# A Nanobody on YbeY, Mutation by Mutation

The target is the endoribonuclease YbeY from Calditerrivibrio nitroreducens, an enzyme of a family known for its part in ribosomal RNA maturation. The binder is a nanobody. Every structure and every outcome below is computed by a structure prediction model; nothing here has been measured in an assay.

Target sequence: MEIIFLIDNEKDYPLNVDMLQDISYEILKHEKISFPFNTAEISLVITDDEEMKEINRLYRKIDSTTDVLSFPINDGKDIKSNILGDIVISYDKAKSQSVENECTIEEEIAFLFIHGLLHLLGYDHDSSEVDEKEMFEMQEDFFQKFFNK

Starting nanobody sequence: QVQLQESGGGLVQAGESLRLSCAASGGTDSLVFMGWFRQAPGKEREFVASILLPLGREYAMDFVKGRFTISRDNSKNTLYLQMNSLKPEDTAVYYCAASDEFPGSLLNMENVYWGQGTQVTVSS

Modelled complex:
Amino acid sequence: MEIIFLIDNEKDYPLNVDMLQDISYEILKHEKISFPFNTAEISLVITDDEEMKEINRLYRKIDSTTDVLSFPINDGKDIKSNILGDIVISYDKAKSQSVENECTIEEEIAFLFIHGLLHLLGYDHDSSEVDEKEMFEMQEDFFQKFFNK
Amino acid sequence: QVQLQESGGGLVQAGESLRLSCAASGGTDSLVFMGWFRQAPGKEREFVASILLPLGREYAMDFVKGRFTISRDNSKNTLYLQMNSLKPEDTAVYYCAASDEFPGSLLNMENVYWGQGTQVTVSS
């Protein structure tokens, strides 16, 4: 399985792409997900709160910033495209949340990335309180596995 | 209310090209998504290509990648699908879709406006 990132990081924020690729591979392998052509493409946008607020306003009709958004191609867990979609992360939110959570910004970006990737894979497709709890537990489990927390 | 009108379909031979058009009217300034879907006889409607308008992000499925190009004329609220190197497998009714918000997922859209469709037939 090859993981291809298309990265938009205009402000050149520090980003450990190799780590995010390793995390993606482990999630896809653990969930036994296979794709056409044995590749997965992920578009990753790292941005600030100002641009995140505009994206959230235009696409979600919510006039506020947030930490991570995702825009999936596939219909829930019915994976037909090896292009998974977009994950958008606010570096500003990752920085402030890393302080609150007493972790590195690299760890916080990974945590938000895992959340975004699980969304692209459809783990909250039929969103309910139960599904959201299960997704959060998966996110925590992958994070702890990777960072020994 | 947004209305979508497709045109440009027809009968062509394999290897030829067609350009589909989708004219949008009625509240189009708020659209953030436009795309093309197709439905072959006896099959489900499938995603072909789309644009997320403010981001300018374009997607196309692997089965048309490199052959079909999606584009938009901002001044005329018209979406295009340039279809090159057409194959008999491309025979379908092609539908335009649009939304004023992100439609949930691109392969199973919610809260979208649909056009009536235009027939494309590719003979071998």
């Amino acid at each position: 399985m090859e993981i291809i990132f298309l990265i938009d990081n205009e402000k050149d924020y520090p980003l450990n792409v190799d780590m995010l690729q390793d995390i993606s591979y482990e999630i896809l392998k653990h969930e036994k997900i296979s794709f056409p052509f044995n590749t997965a493409e992920i578009s990753l946008v790292i941005t600030d709160d100002e641009e995140m607020k505009e994206i959230n306003r235009l696409y979600r009709k919510i006039d506020s910033t947030t930490d991570v958004l995702s825009f999936p191609i596939n219909d829930g867990k019915d994976i037909k495209s090896n292009i998974l979609g977009d994950i958008v992360i606010s570096y500003d939110k990752a920085k402030s949340q890393s302080v609150e959570n007493e972790c590195t910004i690299e760890e916080e970006i990974a945590f938000l990335f895992i959340h975004g990737l699980l969304h692209l894979l459809g783990y909250d497709h039929d969103s309910s309180e139960v599904d959201e709890k299960e997704m959060f537990e998966m996110q925590e489990d992958f994070f702890q596995k990777f960072f020994n927390k | 209310q947004v209305q979508l009108q497709e045109s440009g379909g027809g009968l062509v031979q394999a290897g030829e090209s067609l350009r589909l058009s989708c004219a949008a009217s009625g509240g189009t300034d708020s659209l953030v998504f436009m795309g093309w879907f197709r439905q072959a006889p006896g099959k489900e409607r499938e995603f072909v290509a789309s644009i997320l308008l403010p981001l300018g992000r374009e997607y196309a499925m692997d089965f048309v990648k490199g052959r079909f190009t999606i584009s938009r004329d901002n001044s005329k609220n018209t979406l295009y699908l340039q279809m090159n190197s057409l194959k008999p497998e491309d025979t379908a009714v092609y539908y335009c879709a649009a939304s004023d918000e992100f439609p949930g997922s691109l392969l199973n859209m919610e809260n979208v406006y649909w056009g009536q469709g235009t027939q494309v037939t590719v003979s071998s």

## How the starting design sits

In the predicted complex, all three CDRs touch the target. In CDR1, binder Val32 rests on target Leu58 and Tyr59, at the end of a helix. In CDR2, binder Leu52, Pro54 and Leu55 cover the same helix, while binder Arg57 forms a salt bridge with target Asp86 and binder Tyr59 hydrogen-bonds to that same aspartate.

CDR3 lies along the target stretch from Phe71 to Asp75. Binder Phe102 sits against target Tyr59, Phe71 and Pro72, and binder Leu106 and Leu107 pair backbone to backbone with this stretch. This design is the first parent.

## The tip of CDR3 and its CDR2 neighbors

Give me a call on Leu55Val/Asn108Ser: keep, cut, or indifferent?

Prediction: Indifferent; binding is expected to stay flat, and the parent stands. Binder Leu55 packs against target Ile55 and Tyr59, while Val55 only grazes Tyr59. Ser108 stays against target Asp75 but loses Asn108's hydrogen bond to it. Meanwhile binder Ser105 gains a hydrogen bond to the backbone of target Asn74, which may offset the losses.

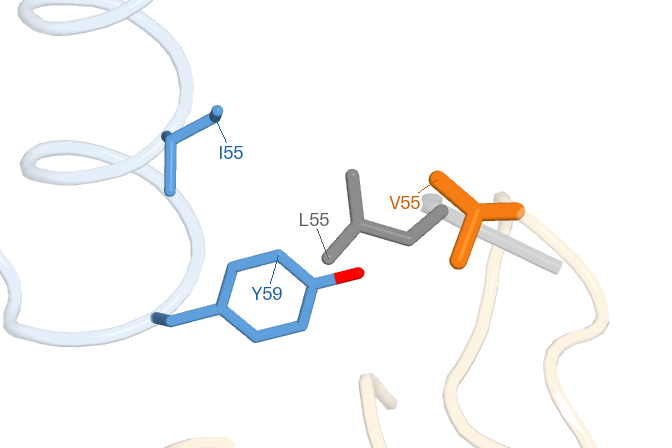
Leu55Val beside target Ile55 and Tyr59, with the old side chain in gray, the new one in orange and the target's residues in blue. In every panel, a dashed line is a polar contact in that particular model; the text follows the consensus of the predictions, so the two can differ.

If it isn't too much trouble, could you let me know whether Ser105Glu is likely to hurt the interaction with the target?

Prediction: Yes, it likely hurts it badly, so the parent is kept. Binder Ser105 sits lightly against target Pro72, Ile73, Asn74 and Asp75. With Glu105 the model can no longer place the complex with confidence, leaving no new contacts to read. A likely reason is charge: glutamate brings a negative group close to the negative Asp75.

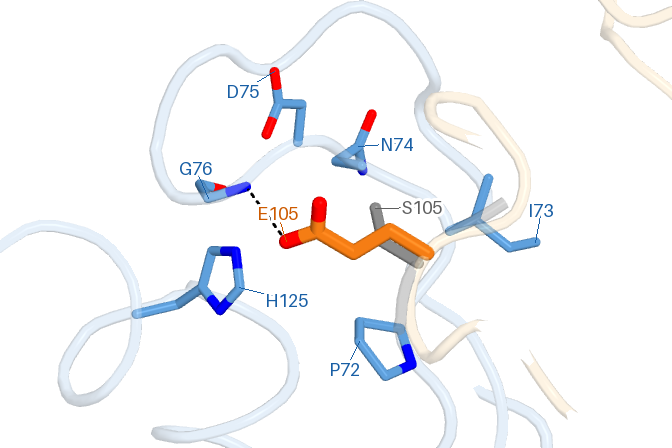
Ser105Glu near target Pro72, Ile73, Asn74 and Asp75.

Is the Leu106Ile/Leu107Ser mutant a poorer binder of the target than the parent?

Prediction: Yes, a much poorer binder, and the parent carries on. Both leucines pack on target Ile73 and hydrogen-bond to it through their backbones; Leu106 also bonds to Pro72 and Leu107 also packs on Asn74. The mutant yields no reliable pose. Serine's small, polar side chain is the more drastic swap on this greasy patch, though the pair doesn't separate the two effects.

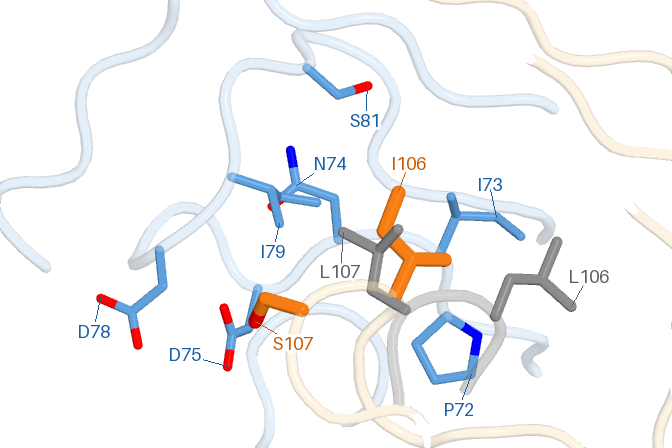
Leu106Ile and Leu107Ser near target Pro72, Ile73 and Asn74.

Does Tyr59Leu/Phe102Gln/Leu107Met/Asn108Ser hurt the binder's binding?

Prediction: Yes, it is expected to hurt binding severely, and the parent is unchanged. Binder Tyr59 packs on target Ile73 and Ile83 and hydrogen-bonds to Asp86, a bond leucine's side chain cannot make. Phe102 covers target Tyr59, Phe71 and Pro72; Leu107 holds Ile73 and Asn74; Asn108 bonds to Asp75. The model finds no trustworthy placement for the mutant. Losing polar and aromatic groups together probably matters, but the blame can't be divided.

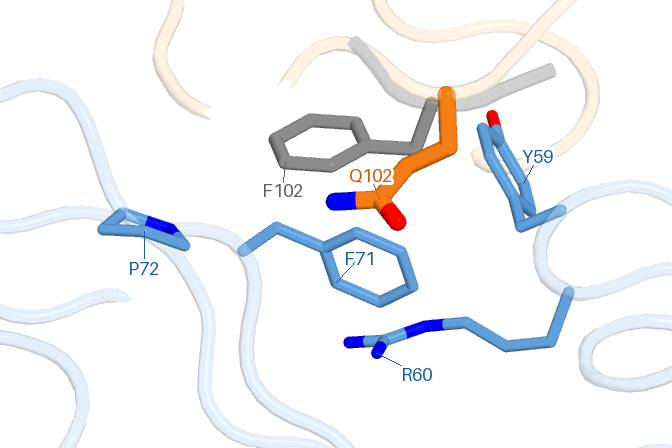
Phe102Gln beside target Tyr59, Phe71 and Pro72.

Would Pro54Leu/Glu101Ser/Leu107Pro/Asn108Arg be considered an affinity-maturing change?

Prediction: No, it is expected to erode affinity heavily, so the parent remains. Pro54 packs on target Leu58 and Tyr59, Glu101 lightly brushes Leu58, Tyr59 and Lys61, Leu107 pairs with Ile73, and Asn108 bonds to Asp75. Again the predicted placement dissolves. Proline is a plausible culprit, since it stiffens the chain just where the backbone does the bonding, but four mutations arrived at once.

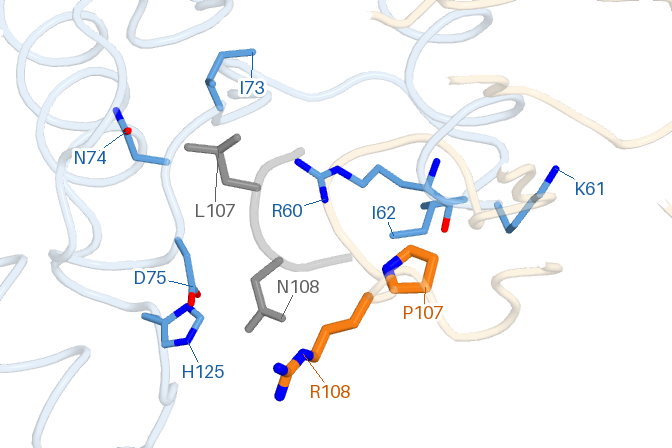
Leu107Pro and Asn108Arg laid onto the parent's pose, near target Ile73, Asn74 and Asp75.

## CDR1, CDR3 and the helix end at Leu58

Is the Val32Leu/Leu106Ile mutant a stronger or weaker binder than the parent?

Prediction: Stronger, and both mutations go into the new parent. Leu32 still packs on target Leu58 and Tyr59, and Ile106 keeps its backbone bonds to Pro72 and Ile73 as well as its packing on Ile73. Nearby, binder Leu52 picks up Phe71, and binder Leu55 trades Ile55 for Val88. Binder Pro54 loses Tyr59, and Lys65 loses its salt bridge with Glu41. Leu32's extra bulk on a greasy surface may help, but the pair isn't separated.

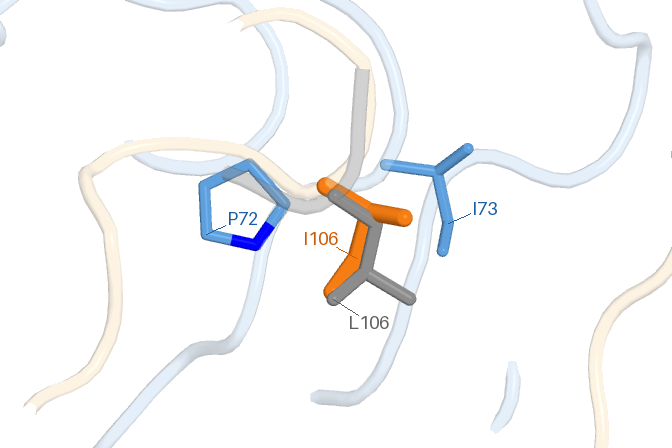
Leu106Ile beside target Pro72 and Ile73.

Give me a call on Phe102Arg/Ser105Val: keep, cut, or indifferent?

Prediction: Cut; binding is expected to worsen, and the parent stays. Phe102 gives up target Tyr59, Phe71 and Pro72, and Arg102 instead forms a salt bridge with target Asp124. Ser105 had packed on Pro72; Val105 finds no lasting contact. The pose shifts, costing binder Leu32 its hold on Leu58, Asp100 its backbone bond to Lys61, and Ile106 its bond to Pro72. One new salt bridge probably doesn't repay the lost aromatic packing.

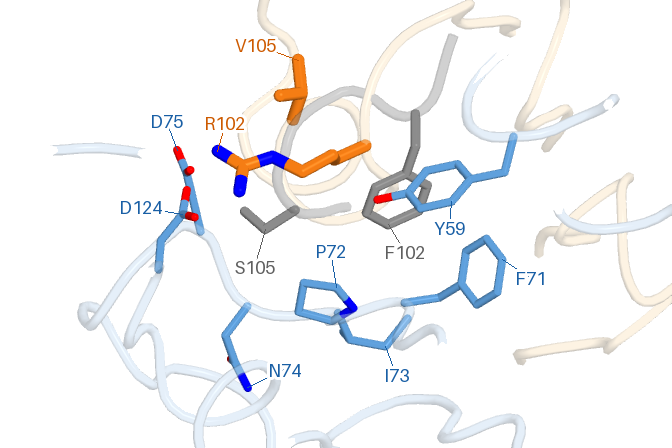
Phe102Arg and Ser105Val near target Tyr59, Phe71, Pro72 and Asp124.

If it isn't too much trouble, could you let me know whether Pro54Val/Leu107Ser is likely to hurt the interaction with the target?

Prediction: Yes, it likely hurts it, and the parent is retained. Val54 does well by itself: it keeps Pro54's contacts with target Ile55 and Leu58 and adds Phe71. Ser107, however, loses Leu107's backbone bond to Ile73 and its packing on Ile73 and Asn74, and merely brushes Asp78. The pose moves, and a new salt bridge from binder Arg57 to target Asp8 doesn't rescue it. Lost greasy contact at 107 is the likelier cause.

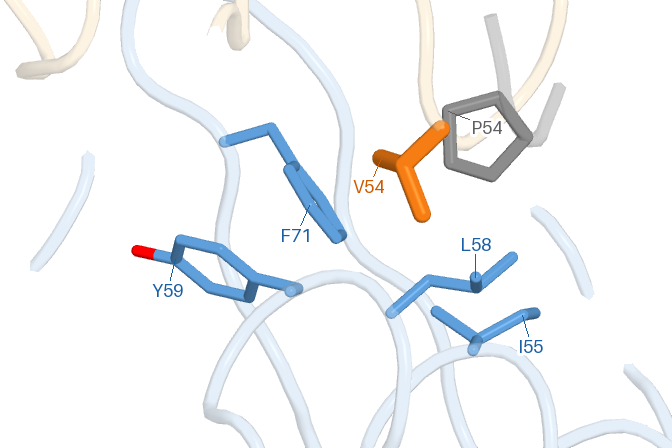
Pro54Val beside target Ile55, Leu58 and Phe71.

Is the Ser30Asp/Phe33Leu mutant a poorer binder of the target than the parent?

Prediction: No, it is expected to be a better binder, and both mutations join the parent. Ser30 only skims target Leu58 and Lys61, whereas Asp30 forms a salt bridge with target Arg57. Residue 33 has no steady target contact before or after. Binder Ser105 moves from Pro72 to Asp75, while Asn108 loses its bond and packing there. The opposite charges of Asp30 and Arg57 offer the simplest explanation, though Phe33Leu came along too.

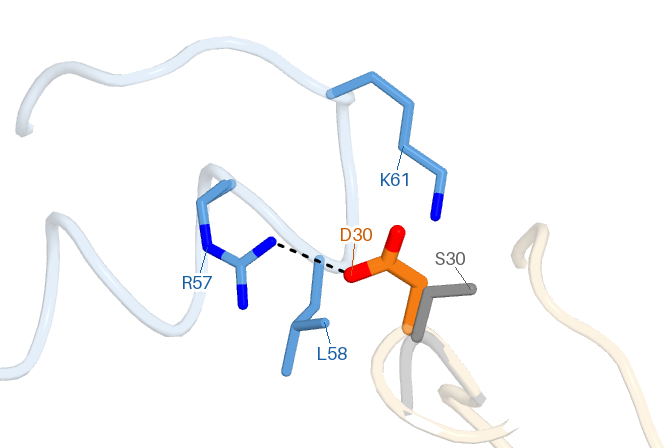
Ser30Asp near target Arg57, Leu58 and Lys61.

Does Leu32Ser/Asp100Asn/Ser105Leu/Leu107Val hurt the binder's binding?

Prediction: Yes, it is expected to hurt binding greatly, so the parent holds. Leu32 packs on target Leu58 and Tyr59, Asp100 bonds through its backbone to Lys61, Ser105 rests on Asp75, and Leu107 pairs with and packs on Ile73. The mutant has no dependable pose. Small, polar Ser32 is a poor match for Leu58, which may contribute, but no single mutation can be singled out.

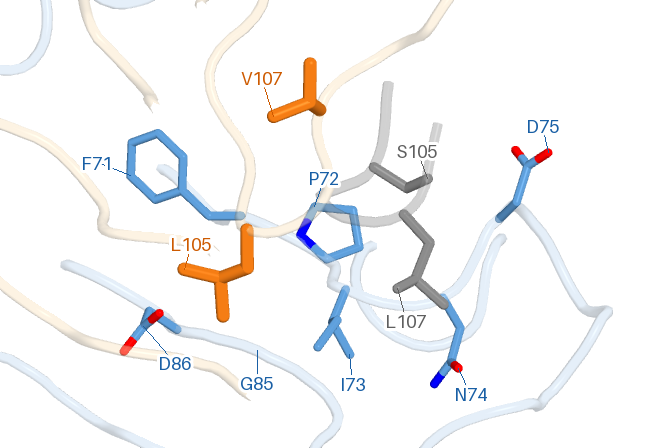
Ser105Leu and Leu107Val laid onto the parent's pose, near target Pro72, Ile73 and Asp75.

## CDR2 and the strands around Phe71 and Asp86

Would Tyr59Asp/Phe102Trp be considered an affinity-maturing change?

Prediction: No, it is expected to erode affinity, and the parent is untouched. Trp102 keeps all of Phe102's partners: target Tyr59, Phe71 and Pro72. Asp59 still packs on Ile73 but loses Ile83 and the hydrogen bond to Asp86, and now sits close to that aspartate. Two like charges facing each other are the probable problem, although the mutations weren't tried apart.

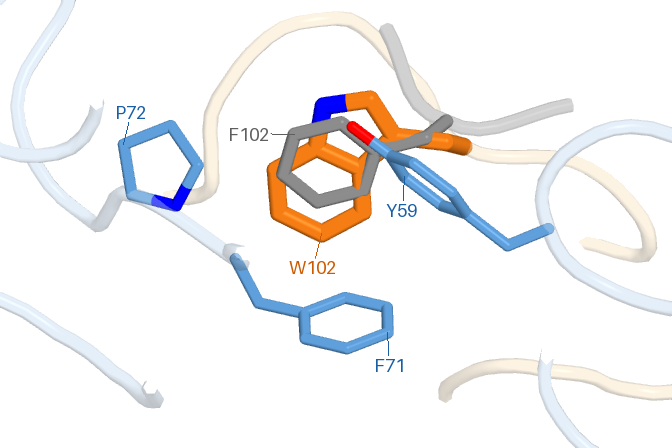
Phe102Trp beside target Tyr59, Phe71 and Pro72.

Is the Leu55Gln/Ile106Val mutant a stronger or weaker binder than the parent?

Prediction: Weaker, by a wide margin, and the parent continues. Val106 preserves every contact of Ile106 with target Pro72 and Ile73. Leu55, by contrast, packs on target Ile55, Phe71, Asp86 and Val88, and Gln55 hardly meets Tyr59. The pose shifts, and binder Arg57 drops its hydrogen bond to Ser43. Polar glutamine in a greasy pocket is the likely weak point.

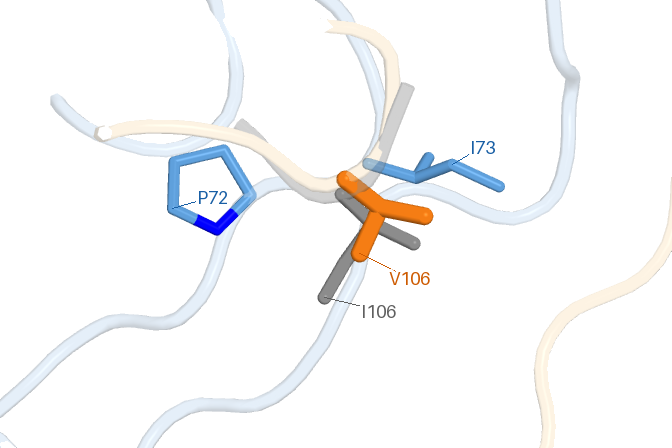
Ile106Val beside target Pro72 and Ile73.

Give me a call on Pro54Ile/Glu58Thr/Asn108Thr/Asn111Tyr: keep, cut, or indifferent?

Prediction: Keep; binding is expected to improve, and all four mutations enter the parent. Ile54 holds the same target residues as Pro54, Ile55 and Leu58. Thr108 touches Asp75 as lightly as Asn108 did, and positions 58 and 111 make no steady contact either way. Binder Asp30 gains packing on Leu58, while Leu55 loses Val88. These small changes don't really explain the gain, and no one mutation can claim it.

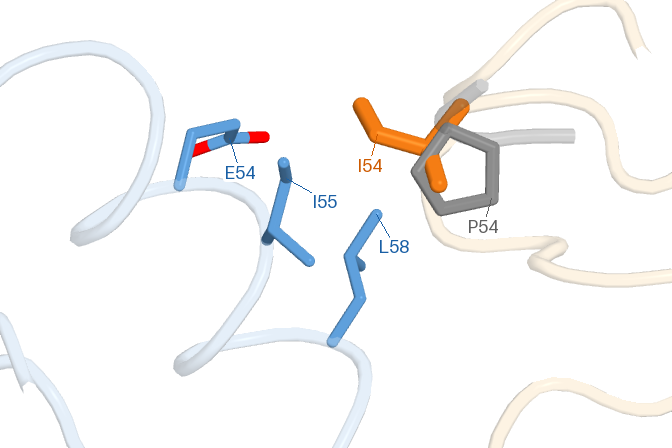
Pro54Ile beside target Glu54, Ile55 and Leu58.

If it isn't too much trouble, could you let me know whether Ser99Ala/Asp100Glu is likely to hurt the interaction with the target?

Prediction: Yes, it likely hurts it, and the parent is kept. Yet Glu100 retains Asp100's backbone bond to target Lys61, and residue 99 touches nothing steadily in either version. Binder Asp30 loses its packing on Leu58, and Ser105 swaps its packing on Asp75 for a hydrogen bond to the backbone of Ile73. The contacts give no clear reason for the drop.

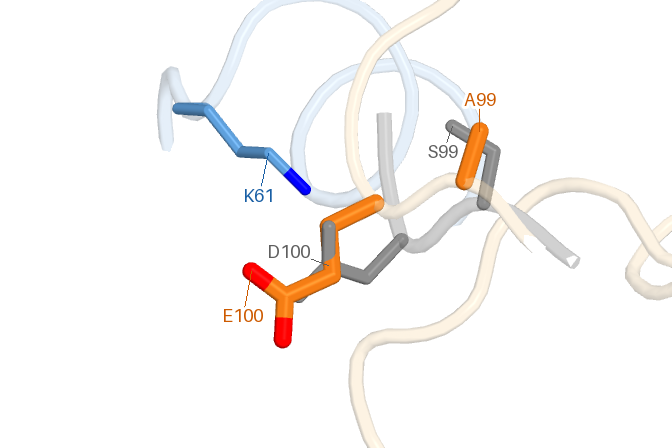
Ser99Ala and Asp100Glu near target Lys61.

Is the Leu55His mutant a poorer binder of the target than the parent?

Prediction: Yes, a far poorer binder, so the parent stays. Leu55 packs on target Phe71 and Asp86; His55 packs on Val45 instead. Binder Arg57 gains packing on Ser43, which evidently isn't enough. This mutation stands alone, so the predicted loss belongs to it. Histidine is more polar than leucine, and probably suits this greasy spot less well.

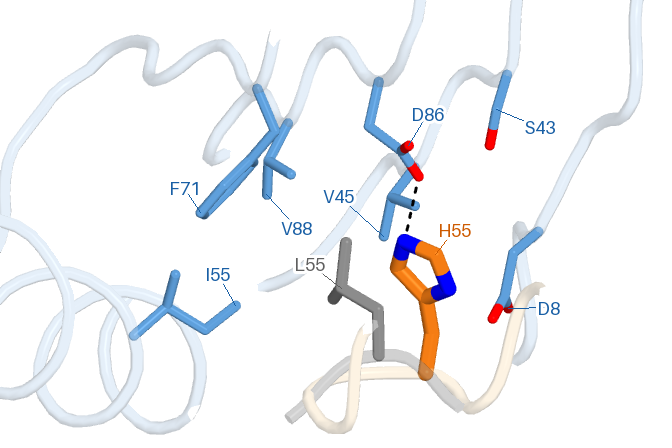
Leu55His near target Val45, Phe71 and Asp86.

Does Leu52Ile hurt the binder's binding?

Prediction: No, it is expected to help, and Ile52 joins the parent. Leu52 packs on target Phe71, and so does Ile52. The two side chains are equally greasy and differ only in shape. The gain is this mutation's own, but the listed contacts don't show where it comes from.

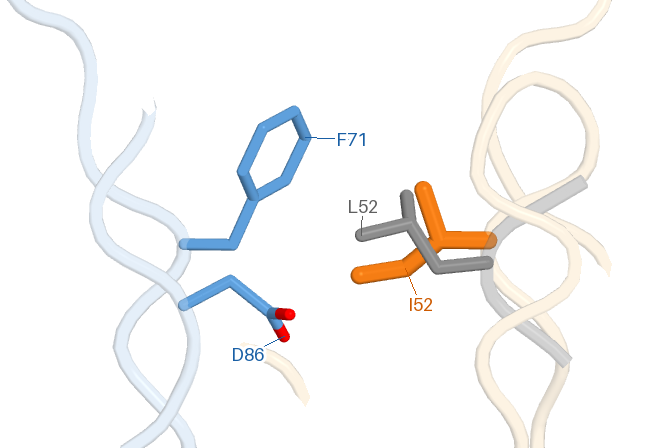
Leu52Ile near target Phe71 and Asp86.

## The final design

This last parent is the best design overall. It carries Ser30Asp, Val32Leu, Phe33Leu, Leu52Ile, Pro54Ile, Glu58Thr, Leu106Ile, Asn108Thr and Asn111Tyr, and is predicted to bind far better than the starting design, with a confidently modelled interface.

Final nanobody sequence: QVQLQESGGGLVQAGESLRLSCAASGGTDDLLLMGWFRQAPGKEREFVASIILILGRTYAMDFVKGRFTISRDNSKNTLYLQMNSLKPEDTAVYYCAASDEFPGSILTMEYVYWGQGTQVTVSS

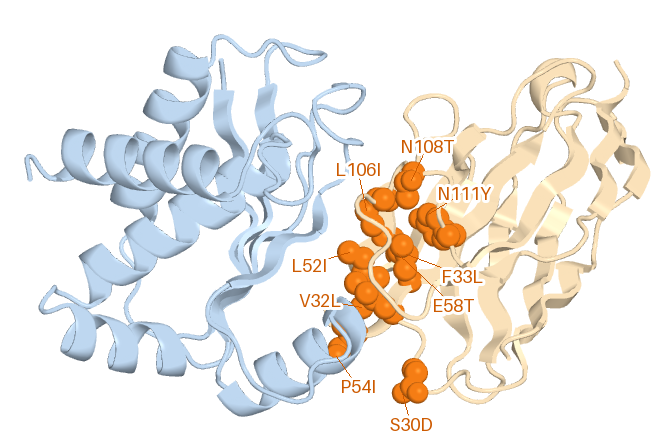
The whole final complex, with the target in pale blue, the binder in pale orange and the side chains that differ from the start as orange spheres.

## What this target wants from a binder

The predictions favor a greasy center with well-placed charges around it. For target Leu58, Tyr59 and Phe71, they favor leucine at binder position 32 and isoleucine at 52 and 54. Only the gain at 52 was seen in isolation. Position 55 favors leucine: histidine alone is costly, and glutamine fails in a pair, though valine passed in an early one.

In CDR3, keep an aromatic at 102. Tryptophan preserves phenylalanine's contacts, while arginine and glutamine appear only in losing mutants. Keep leucine at 107, where every replacement tried sits in a losing combination. Position 106 tolerates isoleucine or valine as far as contacts go, and its backbone bonds matter as much as its side chain. At 105, a small serine is the safe choice; glutamate alone is predicted to be ruinous.

Charge should answer charge. Aspartate at 30 meets target Arg57, and binder Arg57, never varied here, meets target Asp86. Tyrosine at 59 suits its place between Ile73, Ile83 and Asp86. Avoid adding negative charge near target Asp75 or Asp86, and avoid small or polar side chains where the binder covers Leu58, Phe71 and Ile73.